Mutating a minibinder against a DUF4189 domain-containing protein

The starting design was a 67-residue minibinder with three helices, which lay against strands and loops of its target, a DUF4189 domain-containing protein.

Target sequence: MKSRRLTVLCMALLWSGQVVSADLVEPSEPPQEEKGIWAAIAYSQTDTKYGFFWGADKRQEAKDIAQKYCENAGGKACNVVTVFRNHRHWTDDDKTGFPYKHCGALAVADKVEHRFTPWGVNSAETRREAEDLALQACEAGGTQCKIREWVCT

Starting binder sequence: QLSPEEKAEKLAKEVIRLLEAGELEEAREAYKEFYEHLVKNRGSQKFLEYSKKYQPQVLEEAERVLQ

In silico complex, binder last:
Amino acid sequence: MKSRRLTVLCMALLWSGQVVSADLVEPSEPPQEEKGIWAAIAYSQTDTKYGFFWGADKRQEAKDIAQKYCENAGGKACNVVTVFRNHRHWTDDDKTGFPYKHCGALAVADKVEHRFTPWGVNSAETRREAEDLALQACEAGGTQCKIREWVCT
Amino acid sequence: QLSPEEKAEKLAKEVIRLLEAGELEEAREAYKEFYEHLVKNRGSQKFLEYSKKYQPQVLEEAERVLQ
């Protein structure tokens, strides 16, 4: 008899408190895995058109704009082929005041294979490393490739 | 008046100049201005394509100096 009354009162107080707290929600901060400054590259292997974006606050924003720019360039089979981020904001950080950059690169084969142009992508902390890795990915199938584009964020 | 692309080049060169001079506090403030300019203009494809070379140049110099 004593515990039943206390249980009801505790539940009521909890609901009242949570309703008040809900009015103060600040929804703008992204989840941890989405924090950073984002870039993306899109590529169309049927016509070798591409697009990129860098400096996005959201992962999906970088992807959507890179896709759009590939399509605006006339790409008929555009897909986002890499997306990556700067791990730290320039203000967030190790007290240097500068972010760590992150770079991506797109390599494209010299020769068309069966109506498609082979390609490779990668990302890394430096442009040179990203380019080297993208070439390795593109050349893994035995074709010779060149860097078509790079972007850092 | 400078175009957004010309201003990005100017601001990037100023950050690099300050880093090379060892003026780290001033370089941080200049970088903030440079980055704010990049964010302001990121909606322009022309700006993104022209200006993409300056960010890694600035950050590579900062990394070199701060090692």

Every structure and effect on binding described here was computed, so each is a plausible estimate rather than a measurement.

The binder's third helix ran across the target's aromatic strand residues Phe52, Phe53, Trp54 and Trp150. Along it, binder Lys52 and Glu63 formed salt bridges with target Glu149 and Lys101, respectively. From the second helix, Arg42 paired with target Glu61, and Arg28 hydrogen-bonded to the backbone of target Thr96. Side chains from all three helices gathered around Phe98, in a target loop.

1. Glu49Val, in the third helix, left predicted binding about the same. Both side chains rested against target Phe52, while binder Pro56 lost contact with target Trp150. Trading a negative charge for a small hydrophobic group apparently offered little here, and the starting design remained the running best.

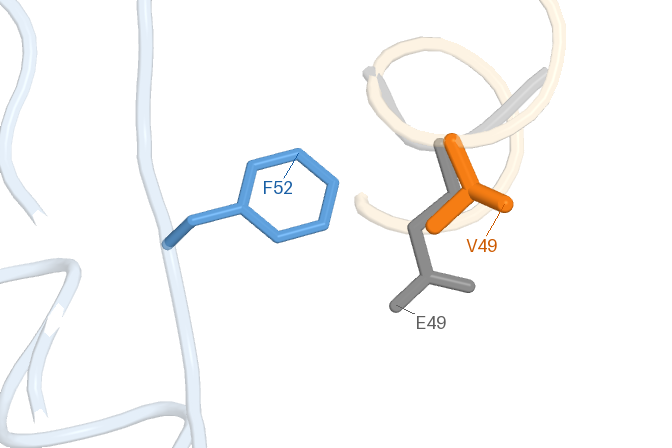
Glu49Val beside target Phe52, with the old side chain in gray, the new one in orange and the target in blue. Throughout, dashed lines are the polar contacts of just the one model drawn; the description keeps to bonds found in a majority of the models.

2. Ala27Glu, in the second helix, brought a large predicted loss. The alanine had only grazed target Phe98, and the mutant could not be placed reliably on the target. A longer, charged side chain may have been hard to fit so near that ring, though there were no dependable contacts to confirm this. The mutation was dropped.

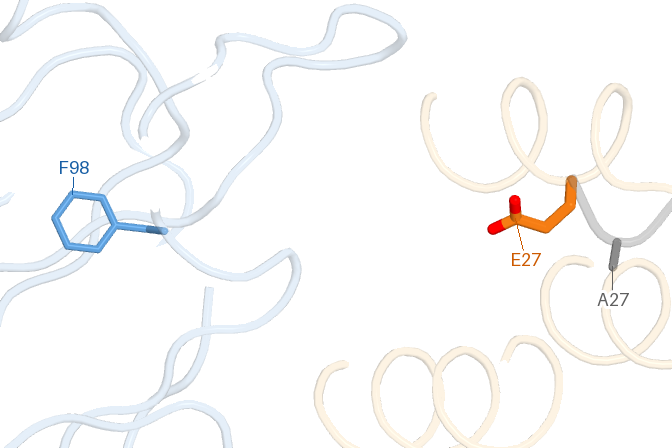
Ala27Glu and target Phe98.

3. The Leu19Val/Pro56Leu mutant was predicted to bind more tightly. In the first helix, valine kept leucine's contact with target Phe98. In the third, Leu56 touched target Trp150 and Cys152 as proline had, and also reached target Lys101 and Arg127, although binder Leu59 came away from Phe98. Leucine offers more nonpolar surface than proline and suits a helix better, which could explain the gain, but neither mutation was tested alone. Both entered the running best.

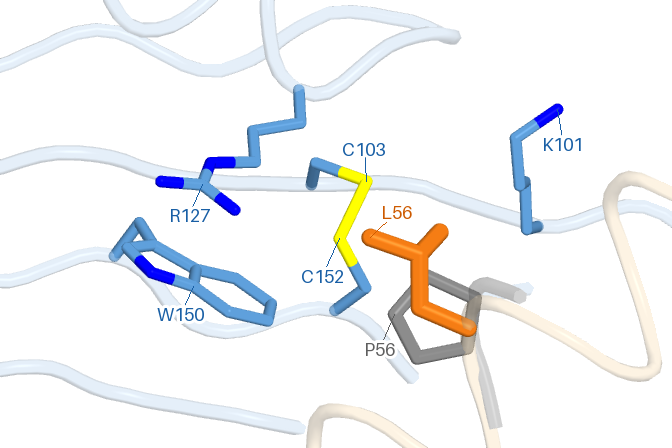
Pro56Leu among target Lys101, Cys103, Arg127, Trp150 and Cys152.

4. With Leu56Met, the binder was predicted to bind much more weakly. Methionine kept target Trp150 and Cys152 but lost Lys101 and Arg127, leaving it with the partners proline had had. Being hydrophobic was seemingly not enough, and branched leucine may have filled this spot better than a flexible, unbranched chain. Leu56 stayed.

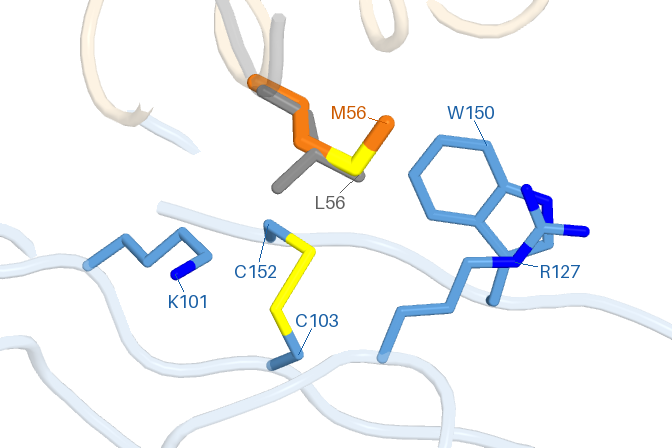
Leu56Met with target Lys101, Cys103, Arg127, Trp150 and Cys152.

5. Ala62Ile, late in the third helix, made no real difference to predicted binding. Isoleucine met target Phe98 as alanine had, but binder Val15 and Val19 lost touch with that ring, and binder Arg28 with target Gly97. The extra bulk may simply have displaced other packing around the loop. The running best was unchanged.

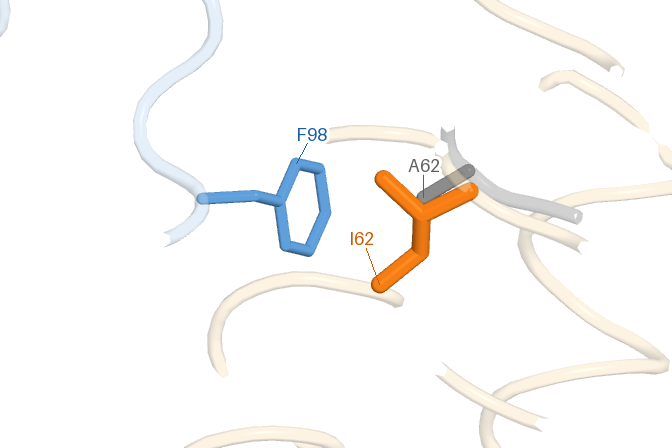
Ala62Ile next to target Phe98.

6. A large predicted loss followed Lys52Ile, in the third helix. The lysine had lain against target Phe52, Trp54 and Trp150, with a salt bridge to Glu149 and a hydrogen bond to the Trp150 backbone. Isoleucine kept only the tryptophan contacts, and the binder shifted. Its Tyr35 reached target Trp54, but its Val19 and Tyr31 left target Phe98 and Pro99, respectively, and its Leu48 lost a backbone hydrogen bond to Trp54. Lysine probably suited the site because its carbon chain could lie along the rings while its charged tip reached polar partners. It was retained.

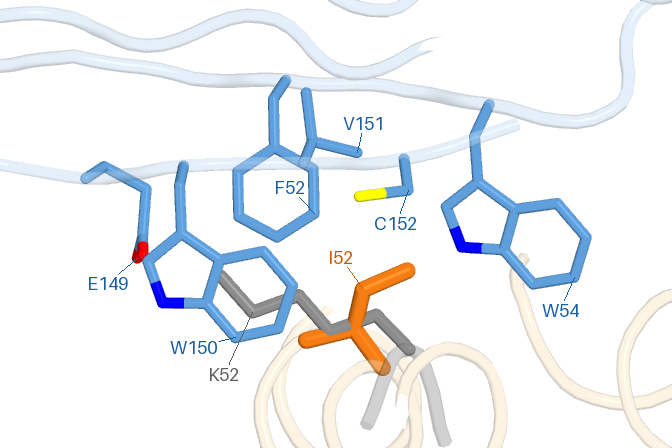
Lys52Ile with target Phe52, Trp54, Glu149, Trp150, Val151 and Cys152.

7. Gln55Arg, a turn further along the helix, gave a predicted gain. Glutamine had touched target Trp54, and arginine extended to target Thr153 as well. Contacts around Trp54 also rearranged: binder Tyr35 joined it, while binder Lys52 lost its packing there and Leu48 its backbone hydrogen bond. Covering more of the strand surface may have outweighed these losses. This mutant became the running best.

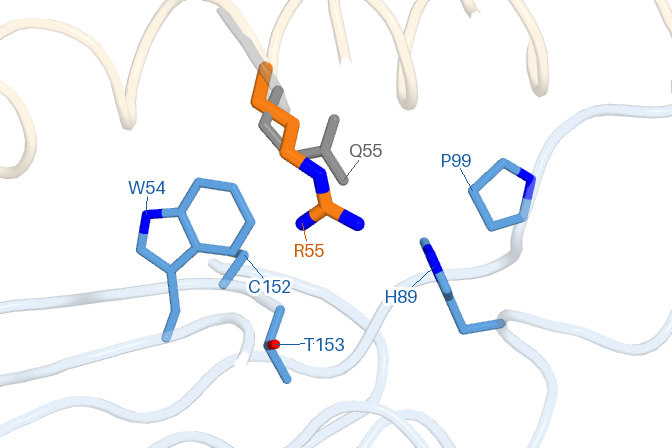
Gln55Arg among target Trp54, His89, Pro99, Cys152 and Thr153.

8. Leu48Gln/Glu49Arg, early in the third helix, was predicted to tighten binding. Leucine had contacted target Phe52, Phe53, Trp54 and Tyr69. Glutamine kept only Phe53 and Trp54, but hydrogen-bonded with Trp54 through both backbone and side-chain groups. Arg49 stayed against target Phe52 and removed a negative charge that had sat near target Glu149. Elsewhere, binder Arg42 gained a salt bridge to target Asp57, and binder Lys52 returned to Trp54 as Tyr35 left it. The hydrogen bonds, the relief of repulsion or both could have been responsible, and the pair was carried forward.

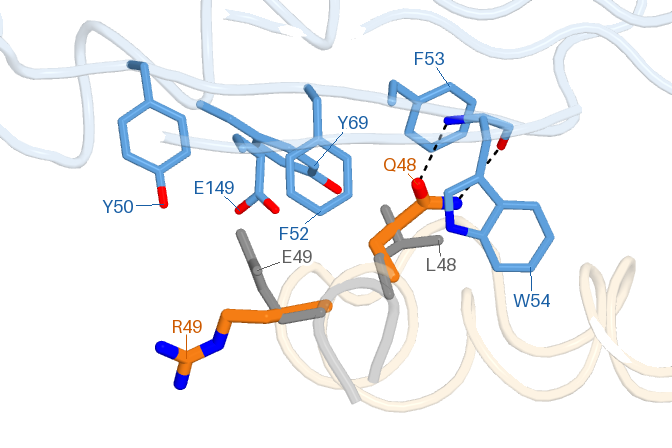
Leu48Gln/Glu49Arg with target Tyr50, Phe52, Phe53, Trp54, Tyr69 and Glu149.

9. The Lys52Ala mutant was predicted to bind far more weakly. Alanine only brushed target Trp54 and Trp150, giving up the Phe52 contact, the Glu149 salt bridge and the bond to the Trp150 backbone. A new hydrogen bond from binder Arg55 to the backbone of target Thr153 did not compensate. As with isoleucine, the likely problem was the loss of reach and positive charge, and the running best kept its lysine.

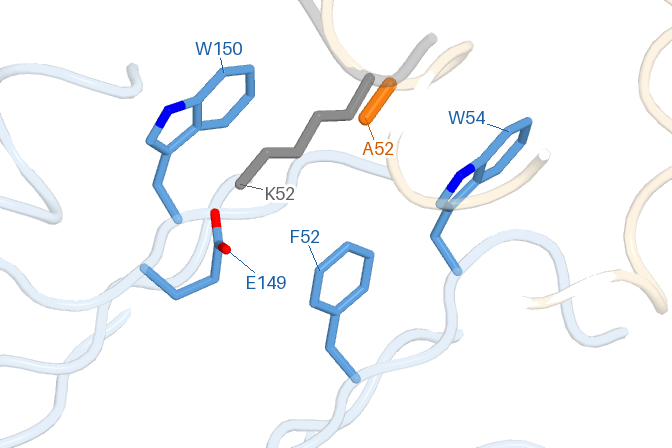
Lys52Ala facing target Phe52, Trp54, Glu149 and Trp150.

10. Predicted binding held steady with Tyr35Leu, in the second helix. Tyrosine had leaned on target Ile37, whereas leucine met target Trp90, as did binder Leu38 and Val39. One hydrophobic patch seems to have been exchanged for another of similar value. The mutation was not kept.

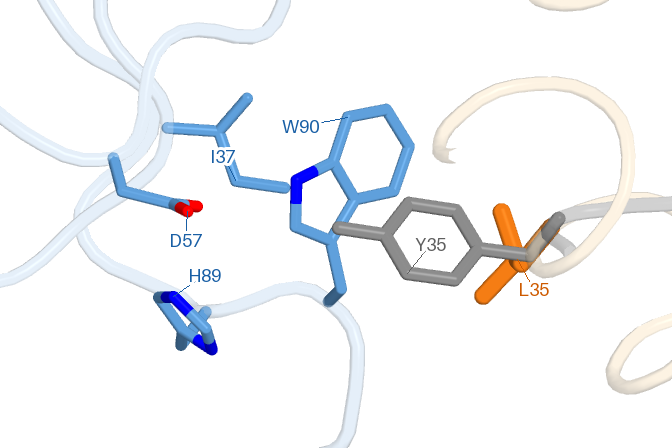
Tyr35Leu with target Ile37, Asp57, His89 and Trp90.

11. Arg28Leu/Gln45Lys produced neither a predicted gain nor a loss. Arginine had touched target Thr96 and hydrogen-bonded to its backbone, while leucine instead lay against target Leu9, Gly97 and Phe98. At the start of the third helix, lysine preserved glutamine's contact with target Tyr69. New nonpolar packing may have offset the missing hydrogen bond, though the separate effects were unknown. Neither mutation was carried forward.

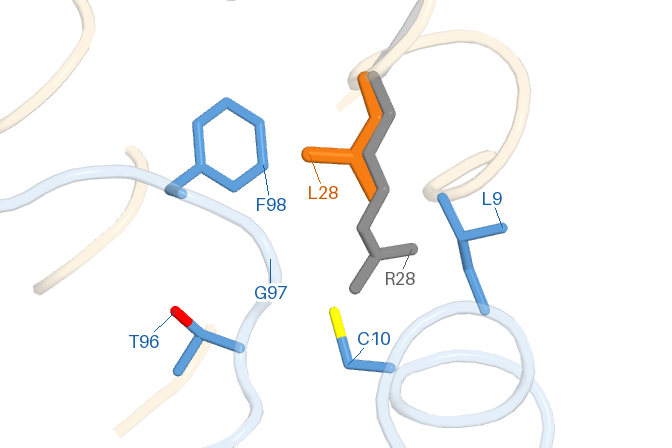
Arg28Leu with target Leu9, Cys10, Thr96, Gly97 and Phe98, the old binder overlaid on the new pose.

12. Val15Ile, in the first helix, was predicted to bind about as well as the running best. Both side chains touched target Phe98, and the added carbon found no new partner. Val15 stayed.

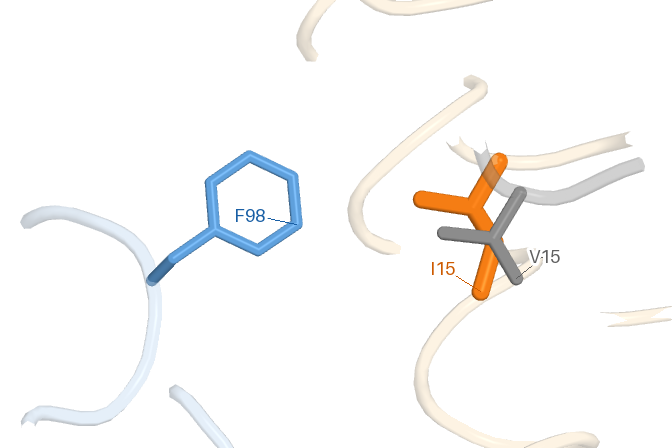
Val15Ile beside target Phe98.

13. For Arg42Glu/Lys52Arg, the prediction was much weaker binding. Arg52 reproduced all of lysine's contacts, including the salt bridge to target Glu149. Glu42 still touched target Phe53, but lost arginine's hydrogen bond to the target Gly55 backbone and its salt bridge with Asp57, and brought a negative charge close to Glu61. Binder Lys53 also left target Trp150, while binder Arg28 gained a bond to the backbone of target Lys95. Charge reversal beside an acidic patch was the likelier cause, although it was not tested alone. Both mutations were discarded.

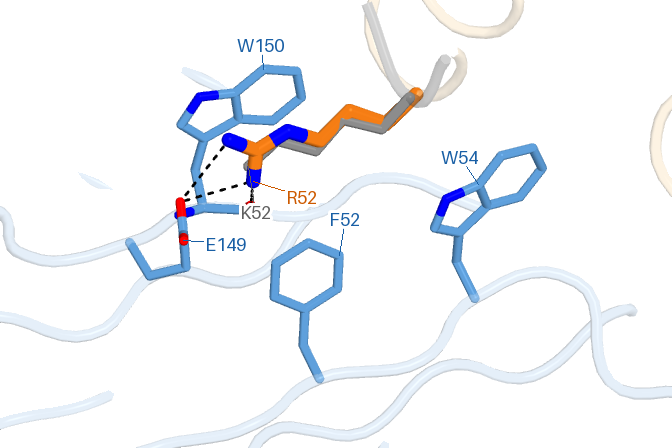
Lys52Arg with target Phe52, Trp54, Glu149 and Trp150.

14. Arg28Glu/Gln48Arg caused a large predicted loss. The mutant had no trustworthy placement, so only the old contacts offered clues. Glutamate could not donate the hydrogen bond that Arg28 had given to the backbone of target Thr96, and arginine may have been too long to copy Gln48's bonding with target Trp54. Either or both might have mattered, and the running best stood.

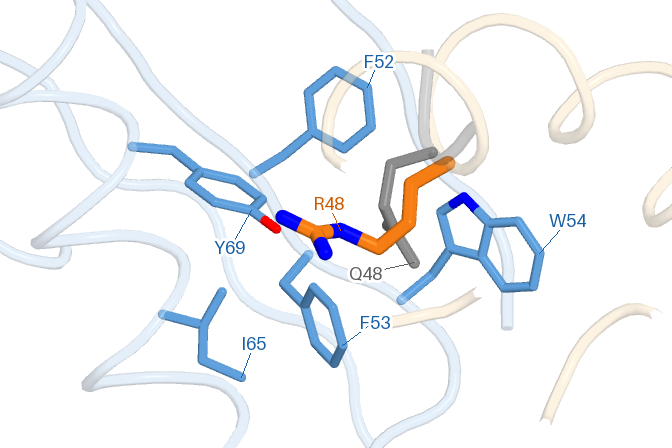
Gln48Arg with target Phe52, Phe53, Trp54, Ile65 and Tyr69, the mutant overlaid on the earlier design's pose.

15. With Arg55Leu, the binder was predicted to bind more tightly. In the running best, Arg55 by then touched only target Trp54, and leucine kept that contact while recovering target Thr153. At the binder's end, Gln67 gained hydrogen bonds to target Thr96 and the Phe98 backbone, along with packing against Tyr100. Position 55 thus seemed to reward packing rather than charge, though the distant contacts may also have helped. Leu55 joined the running best.

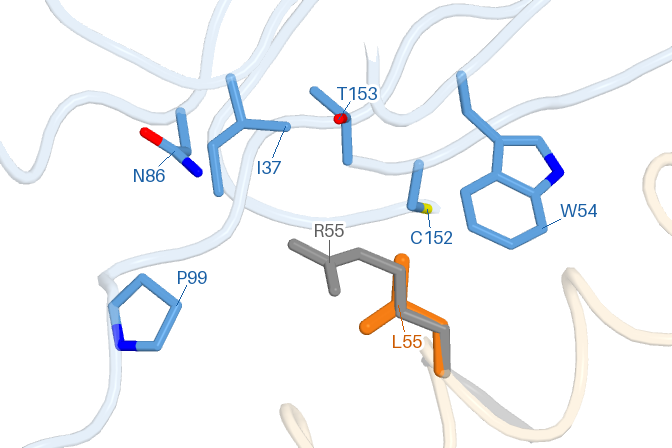
Arg55Leu among target Ile37, Trp54, Asn86, Pro99, Cys152 and Thr153.

16. Leu38Thr/Arg49Gln left predicted binding essentially unchanged. Threonine in the second helix maintained leucine's contact with target Trp54, and glutamine maintained arginine's with target Phe52. Binder Arg42 gained a salt bridge to target Glu61 but lost its packing against Gly55. Both sites appeared to tolerate neutral polar side chains, at least together, and the pair was not adopted.

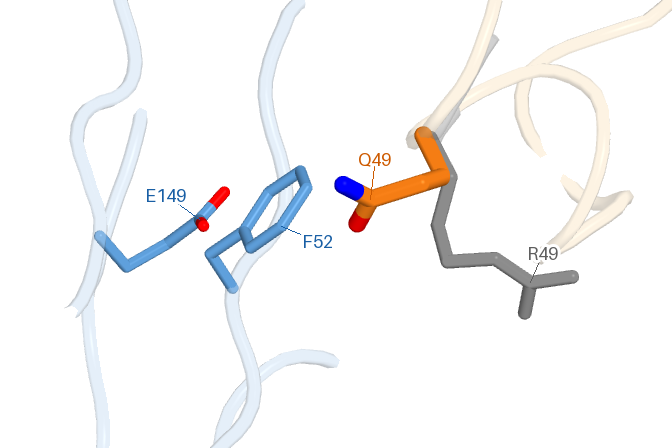
Arg49Gln near target Phe52 and Glu149.

The best design overall was mutant 15, which carried Leu19Val/Leu48Gln/Glu49Arg/Gln55Leu/Pro56Leu relative to the starting design and was predicted to bind far more tightly than it.

Final binder sequence: QLSPEEKAEKLAKEVIRLVEAGELEEAREAYKEFYEHLVKNRGSQKFQRYSKKYLLQVLEEAERVLQ

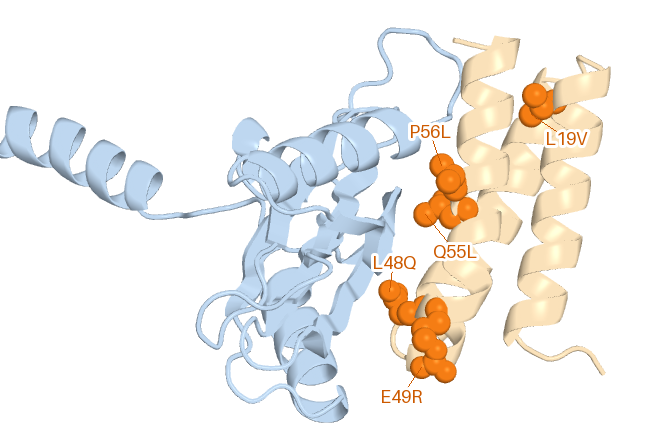
The whole final complex, with the target in pale blue, the binder in pale orange and side chains that differ from the start as orange spheres.

Against this target, the predictions favored a helix that combined packing on the aromatic strands with well-placed polar groups. Binder position 52 called for a long, positive side chain that could reach target Glu149 and the Trp150 backbone. Lysine did this, and arginine made the same contacts but appeared only in a pair predicted to bind much more weakly. Leucine was favored at 55, across target Trp54 and Thr153, and at 56, among target Lys101, Arg127, Trp150 and Cys152. Paired mutations also supported, less directly, Gln48 for hydrogen bonding to target Trp54 and Arg42 beside the target's acidic Asp57 and Glu61.

Around target Phe98, the existing hydrophobic contacts seemed sufficient, since extra bulk at binder positions 15 or 62 brought no predicted gain. Positions 35, 38, 45 and 49 also appeared tolerant. The predictions argued against shorter nonpolar residues at 52, methionine at 56, glutamate at 27 and probably at 42, and the combination of glutamate at 28 with arginine at 48.